The target is phenylalanine–tRNA ligase from Bilateria.

Target sequence: MKRTTKEKDKPLSKYPAVINDISFWLPSENYTENDFYDLVRTIGGDLVEKVDLIDKFEHPKTHKTSHCYRITYRHMERTLSQSEVRRVHQAVQEAAVRLLAVEGRF

Starting binder sequence: SEEEEALEDRVDEFLFGKKGLLPAEVRQMSFEEALARVLKHMPDISEEEKGFVKDYFEKLYDAIMAQRPQ

This is the structural model for those sequences.
Amino acid sequence: MKRTTKEKDKPLSKYPAVINDISFWLPSENYTENDFYDLVRTIGGDLVEKVDLIDKFEHPKTHKTSHCYRITYRHMERTLSQSEVRRVHQAVQEAAVRLLAVEGRF
Amino acid sequence: SEEEEALEDRVDEFLFGKKGLLPAEVRQMSFEEALARVLKHMPDISEEEKGFVKDYFEKLYDAIMAQRPQ
Repeated sequence: MKRTTKEKDKPLSKYPAVINDISFWLPSENYTENDFYDLVRTIGGDLVEKVDLIDKFEHPKTHKTSHCYRITYRHMERTLSQSEVRRVHQAVQEAAVRLLAVEGRF
Repeated sequence: SEEEEALEDRVDEFLFGKKGLLPAEVRQMSFEEALARVLKHMPDISEEEKGFVKDYFEKLYDAIMAQRPQ
């Protein structure tokens, strides 16, 4: 399920979006998509417009599952620089490994 | 056998390790194109081992193609 905001109908920003994908293998237990969505919102705050799960793959032998999420970074009041988006995206990557025990493909 | 498992592990590392191809990338390739990429990564194996690698990779390729996003 795509994450929707709690405050539906926020106006669309006139500032450009910056799209970044993140892929990783899930841990064997205790992973939920909502934990990842919450992590991204906590770290990204107002910079995150939405997070979409865009791909899943289950290995047929090991049964490990990978997910790929697309994070749309956009601010309502200004253009984001690539360097600040990179810093936030890297923080998301690092936290996913540390807090959610994923195996990064990055 | 241990030798066959080692070959499977090498294929898995090439495809699914940190530098591996994403499923979306594989879906854009024919089986032959994708297999060629795998075999190029494994230039040291015998013709007999190439046959085994092809059979194993076919299972992975079929799984990737069958699990395409809706």

All structures and binding effects described here were computed, and none has been tested by experiment.

## Design 1: D12Q/Q67Y

In the starting binder, Asp12 in helix 1 packed against target His59 and hydrogen-bonded to it. Gln67 in helix 4 lay against target Phe57 and Glu58, with a hydrogen bond to the Glu58 backbone. Changing them to glutamine and tyrosine reduced predicted binding. The variant could not be placed reliably on the target. Either the lost charge or the exchange of an amide for a bulky ring may have been responsible.

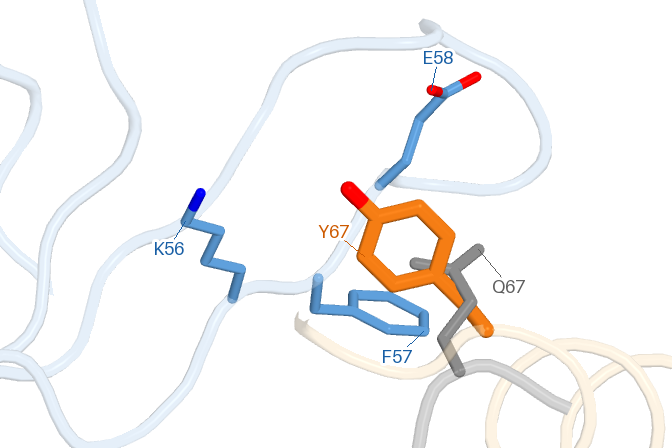
Q67Y beside target Lys56, Phe57 and Glu58, with the old side chain gray, the new one orange and target residues blue. These views use one predicted model apiece and draw its polar contacts as dashes; the text follows the consensus of the predictions, so the two can differ.

## Design 2: L21S/L60F

Binder Leu21, in a loop, made a backbone hydrogen bond to target Arg105, while Leu60 in helix 4 packed on target Pro60. With serine and phenylalanine in their places, predicted affinity fell relative to the start. The binding geometry became uncertain. Serine can make the same backbone bond, so any harm at 21 probably came from losing nonpolar bulk, while a rigid ring at 60 may have fitted poorly.

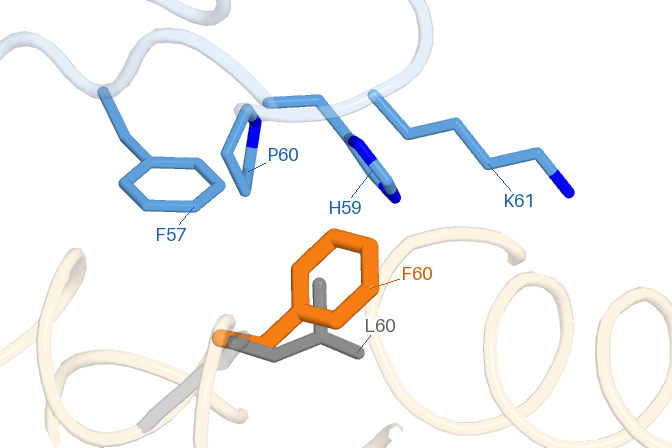
L60F near target Phe57, His59, Pro60 and Lys61, with the variant overlaid on the earlier design's pose.

## Design 3: A63G/Q67I

Both mutations lay in helix 4, where binder Ala63 touched target Pro60 and Gln67 met target Phe57 and Glu58. This design was a poorer predicted binder than the start, with no dependable bound arrangement. Glycine removes the methyl group and tends to loosen helices, and an isoleucine side chain cannot hydrogen-bond to the Glu58 backbone. Either could have mattered.

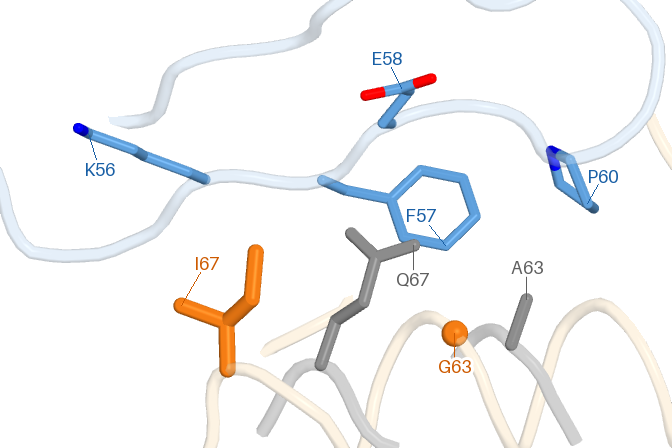
Q67I and A63G with target Lys56, Phe57, Glu58 and Pro60.

## Design 4: L15N/A63R

Asparagine replaced binder Leu15, whose backbone in helix 1 hydrogen-bonded to target Arg105, and arginine replaced Ala63 against target Pro60. The result was expected to be a weaker binder than the start. Its position on the target was unresolved. Asparagine supports a helix less well than leucine, and a charged arginine may be a poor partner for the nonpolar proline ring.

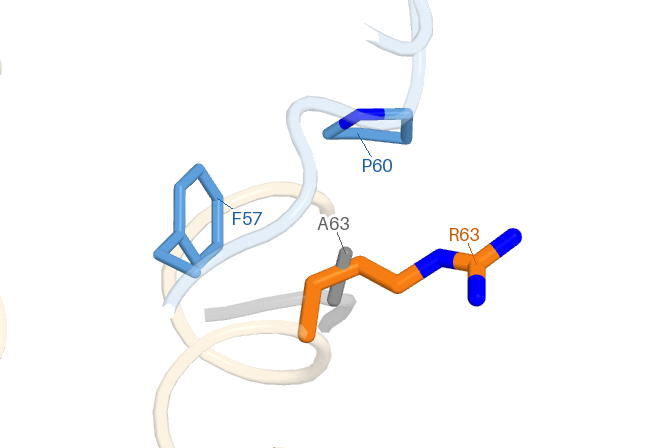
A63R next to target Phe57 and Pro60.

## Design 5: L22A/L60E

Binder Leu22, a loop residue that only grazed target Ser23 and Arg105, became alanine, and Leu60, resting on target Pro60, became glutamate. Predicted binding was reduced from the starting level, and the model offered no trustworthy contacts. A carboxylate in place of nonpolar packing was a plausible cause, although shortening residue 22 could also have contributed.

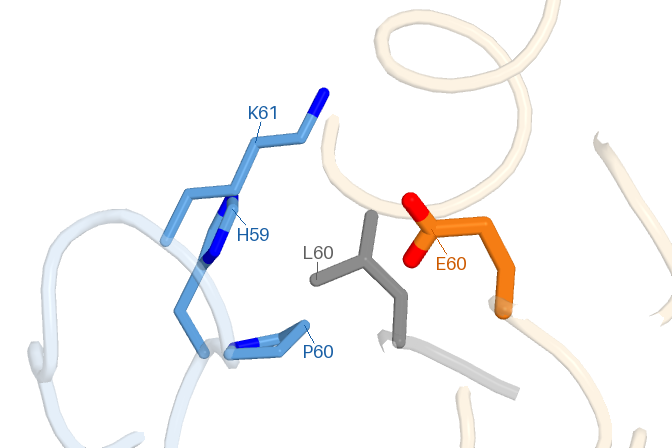
L60E near target His59, Pro60 and Lys61.

## Design 6: D12S/R27T

These mutations put small hydroxyl side chains in place of binder Asp12, the partner of target His59, and Arg27 in helix 2, which formed a salt bridge with target Asp55. Predicted affinity dropped below that of the start. No clear binding mode emerged, perhaps because the shorter residues could not reach their partners.

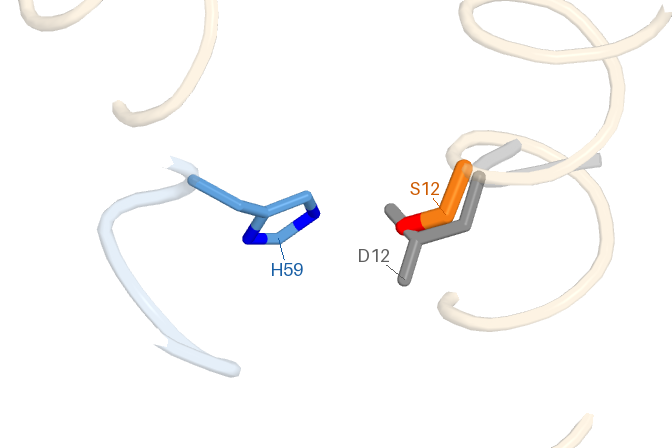
D12S beside target His59, with the variant superimposed on the earlier design's pose.

## Design 7: G17Q/Q67N

Binder Gly17, in the loop after helix 1, brushed target Arg105, and Gln67 bonded to the backbone of target Glu58. Substituting glutamine and asparagine gave a poorer predicted binder than the start, whose placement was doubtful. Glycine allows backbone angles that other residues resist, so the loop may have been strained. Asparagine keeps the amide at 67 but is one carbon shorter and may have fallen short of Glu58.

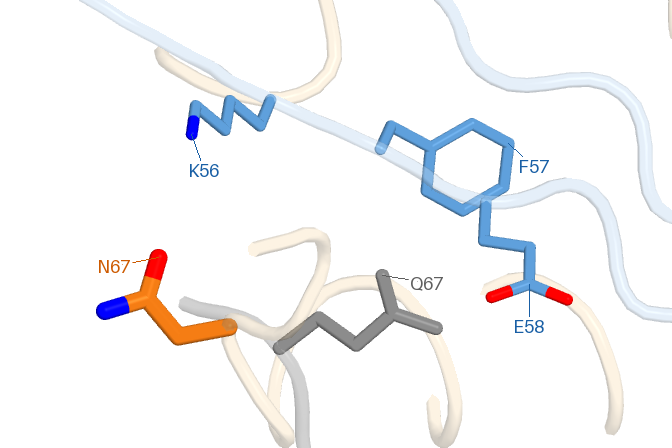
Q67N alongside target Lys56, Phe57 and Glu58.

## Design 8: L22T/A63K

Threonine replaced binder Leu22, at the fringe of target Ser23 and Arg105, and lysine replaced Ala63 on target Pro60. Compared with the start, predicted binding was reduced, so the starting sequence remained the best design so far. The complex was too uncertain to interpret. Like arginine, lysine may have brought an unwelcome charge to a nonpolar contact.

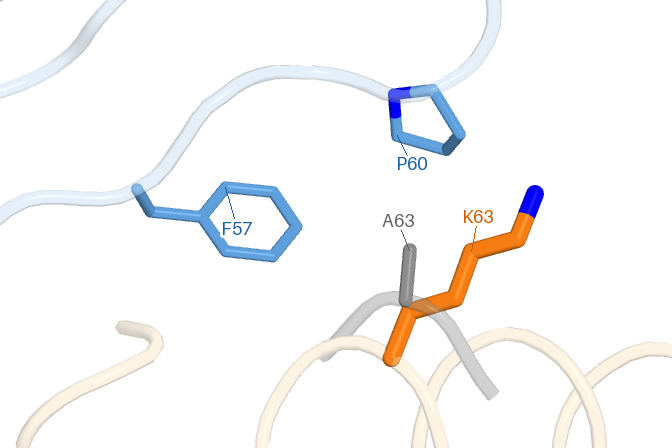
A63K near target Phe57 and Pro60.

## Design 9: E13D/L22T

Binder Glu13 in helix 1, which had no consistent target contact, was shortened to aspartate, and Leu22, loosely touching target Ser23 and Arg105, again became threonine. Predicted binding improved over the start, and both mutations were carried forward in the best design so far.

Asp13 still had no lasting partner and Thr22 only skimmed Ser23, but binder Ala24 now packed on target Asp55. The contacts of the mutated residues did not explain the gain, which may have come from a shift in the loop and helix 2. Since Thr22 was tolerated here, Lys63 became the likelier liability in design 8.

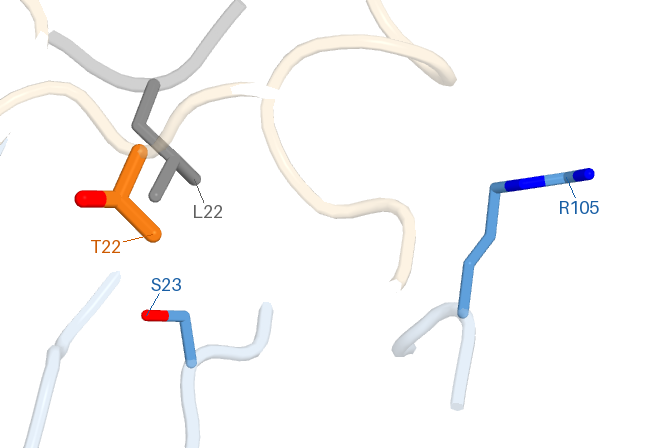
L22T with target Ser23 and Arg105.

## Design 10: D13Q/R27Q

Glutamine was introduced at binder Asp13, which lacked a regular contact, and at Arg27, which paired with target Asp55. Predicted affinity fell relative to design 9. Neither glutamine engaged the target consistently, and binder Ala24 also lost its hold on Asp55. Leaving that aspartate without either partner was the likeliest cause, though an effect at 13 could not be excluded.

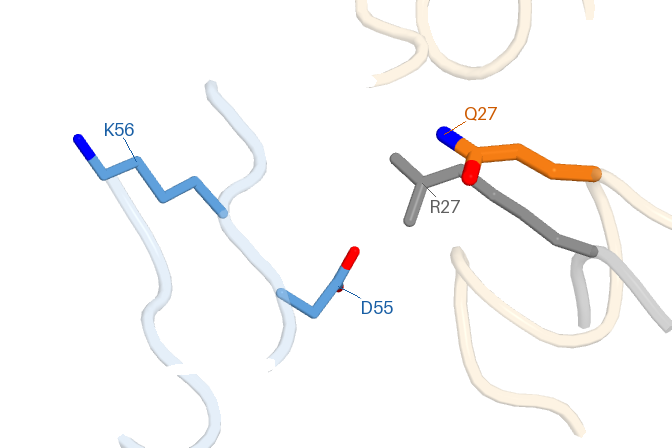
R27Q near target Asp55 and Lys56.

## Design 11: E8A/L60D

In design 9, binder Glu8 in helix 1 formed a salt bridge with target Lys61, and Leu60 packed on target His59 and Pro60. With alanine and aspartate at these positions, the design was expected to bind more weakly.

Ala8 made no persistent contact, and Asp60 scarcely reached Pro60. Binder Asp12 left His59 to pair with Lys61, Phe16 packed on Pro60, and the Leu15 backbone bonded to target Arg105 as it had at the start. Because Lys61 found another partner, the lost leucine packing seemed the more probable cause.

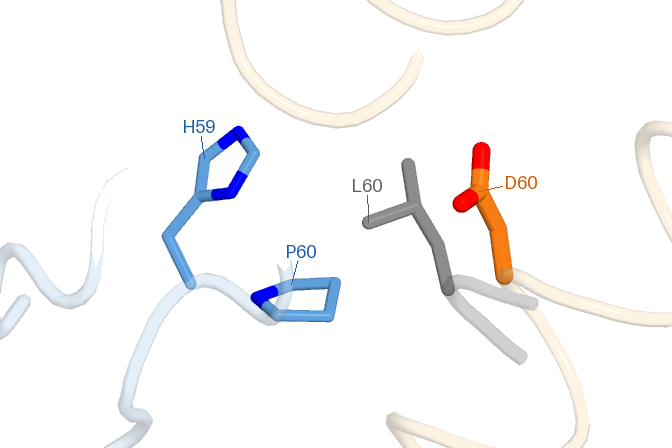
L60D beside target His59 and Pro60.

## Design 12: D12Q/A63F

Binder Asp12, bonded to target His59, became glutamine, while Ala63, which in design 9 touched target Phe57 as well as Pro60, became phenylalanine. Predicted binding was greatly reduced from that of design 9. No credible complex was obtained. The aromatic ring may have crowded the site, but D12Q had also appeared in the poorer design 1 and could share the blame.

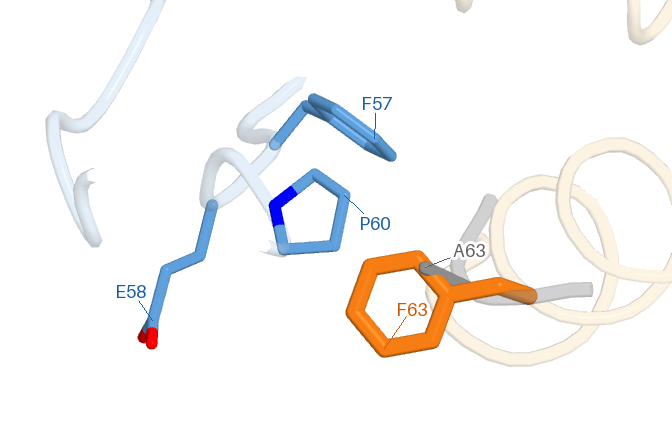
A63F among target Phe57, Glu58 and Pro60.

## Design 13: D12Y/D13F

Tyrosine and phenylalanine replaced neighboring binder aspartates, Asp12 against target His59 and Asp13 without a stable contact. This was a much poorer predicted binder than design 9, and its orientation on the target was unclear. The pair removed negative charge near a basic part of the target and added considerable bulk, either of which may have displaced helix 1.

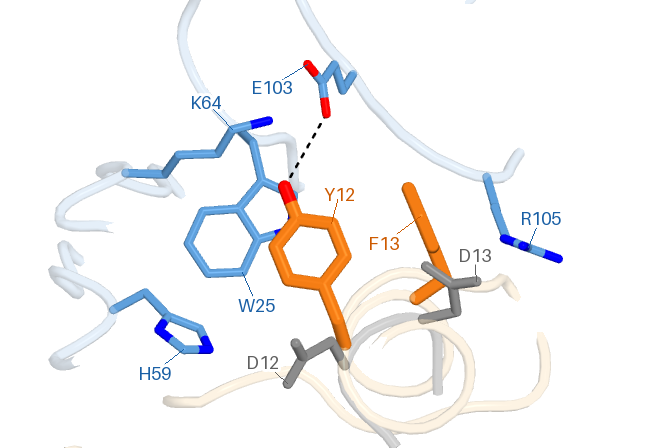
D12Y and D13F with target Trp25, His59, Lys64, Glu103 and Arg105.

## Design 14: D12R/F16Y

In design 9, binder Phe16 in helix 1 packed on target Ser23, Trp25 and Ser66, a turn away from the contact of Asp12 with target His59. Tyrosine at 16 and arginine at 12 lowered predicted affinity. The modeled interface was unreliable. Arginine could have been repelled by target Lys61, or the added hydroxyl may have lacked room near Trp25.

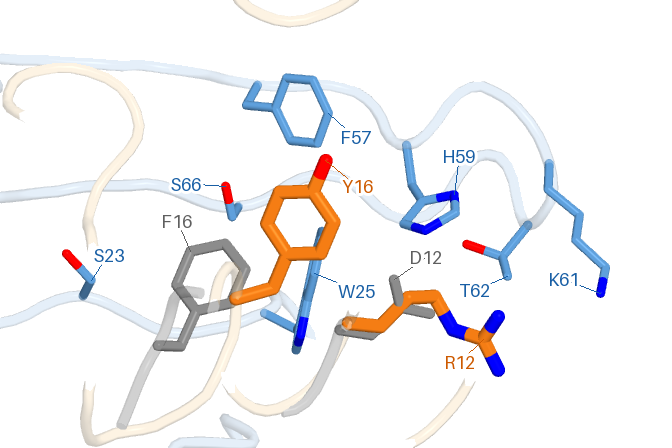
F16Y and D12R, overlaid on the earlier design's pose, with target Ser23, Trp25, Phe57, His59, Lys61, Thr62 and Ser66.

## Design 15: E8L/D13E

Leucine replaced binder Glu8, the salt-bridge partner of target Lys61, and Asp13, which had no fixed partner, reverted to glutamate. The design was expected to be a weaker binder than design 9. It adopted no well-defined position. The lost charge at 8 may have mattered, as may undoing E13D, but the two effects could not be separated.

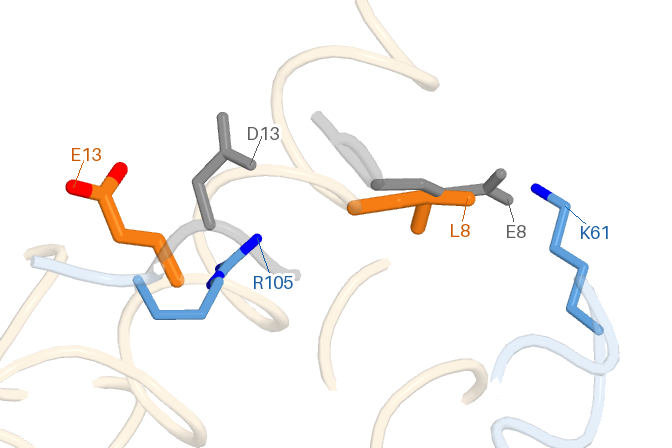
E8L and D13E with target Lys61 and Arg105.

## Design 16: K18P/R27Y

Binder Lys18, a loop residue in slight contact with target Arg105 and Phe106, became proline, and Arg27, paired with target Asp55, became tyrosine. Predicted affinity rose above that of design 9, making this the best design so far, and both mutations were kept.

The Pro18 backbone hydrogen-bonded to that of Phe106, possibly because proline stiffened the loop in a suitable shape. Tyr27 both packed on Asp55 and hydrogen-bonded to it, suggesting that reach and a hydrogen-bond donor could substitute for charge. Binder Asp12 left target His59 and took over Lys61 from Glu8, Phe16 packed on target Pro60, and Leu15 regained its backbone bond to Arg105. Similar shifts had occurred in design 11, so they alone were unlikely to explain the gain.

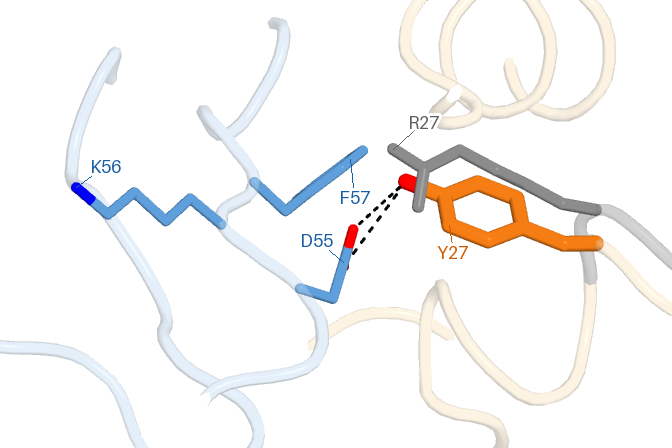
R27Y beside target Asp55, Lys56 and Phe57.

## Design 17: K59E/A63L

In helix 4, binder Lys59 had no sustained target contact, while Ala63 packed on target Pro60. Changing them to glutamate and leucine greatly improved predicted binding over design 16, and both mutations were retained.

Leu63 still packed on Pro60, Glu59 found no regular partner, and binder Ala24 gained a contact with target Cys68. Leucine may have covered the proline more fully than alanine, without the charge of lysine or arginine or the rigid bulk of phenylalanine. Glu59 could also have helped by making the binder more negative near target Lys61, so neither mutation could take sole credit.

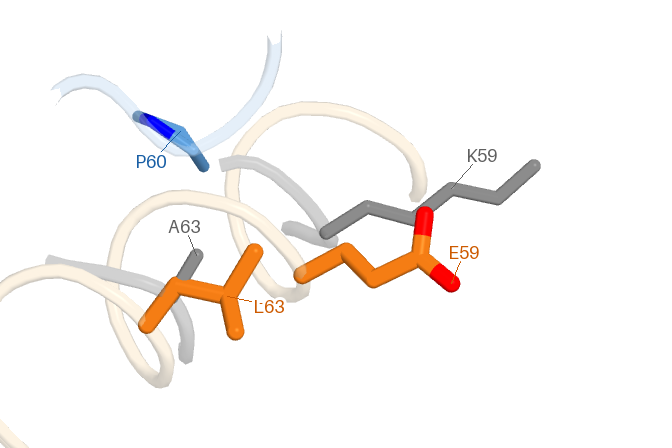
A63L and K59E with target Pro60.

## What the predictions favor

Design 17 was the best overall, a far better predicted binder than the start, with a confidently modeled interface. It carried E13D/K18P/L22T/R27Y/K59E/A63L.

Final binder sequence: SEEEEALEDRVDDFLFGPKGLTPAEVYQMSFEEALARVLKHMPDISEEEKGFVKDYFEELYDLIMAQRPQ

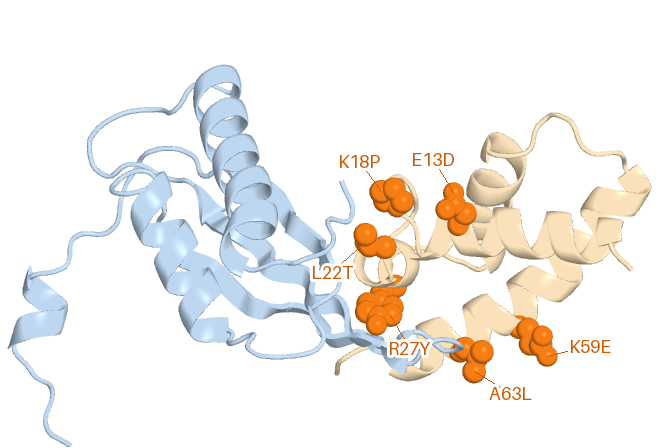
The final complex, with the target pale blue, the binder pale orange and side chains that differ from the start as orange spheres.

The predictions favored nonpolar cover for target Trp25, Phe57, His59 and Pro60. Binder Phe16 lay against this whole patch, Pro23 and Ile64 packed on Phe57, and Leu63 packed on Pro60. Medium-sized aliphatic side chains appeared to suit binder positions 60 and 63.

Around this patch, the favored polar groups were an aspartate at binder position 12 for target Lys61, joined by a hydrogen bond from Tyr56, a tyrosine at 27 for target Asp55, and a glutamine at 67 for the target Glu58 backbone. Target Arg105 and Phe106 were held mainly through the backbone of binder Leu15, Gly17, Pro18 and Leu21, with Thr22 packing on Arg105, so loop shape probably mattered there.

The predictions argued against replacing binder Asp12 or Gln67, putting acidic or aromatic residues at 60, using glycine, basic residues or phenylalanine at 63, and using threonine or glutamine at 27. Because every mutation was tested with a partner, these preferences remained inferences, best supported where different substitutions at one position gave the same outcome.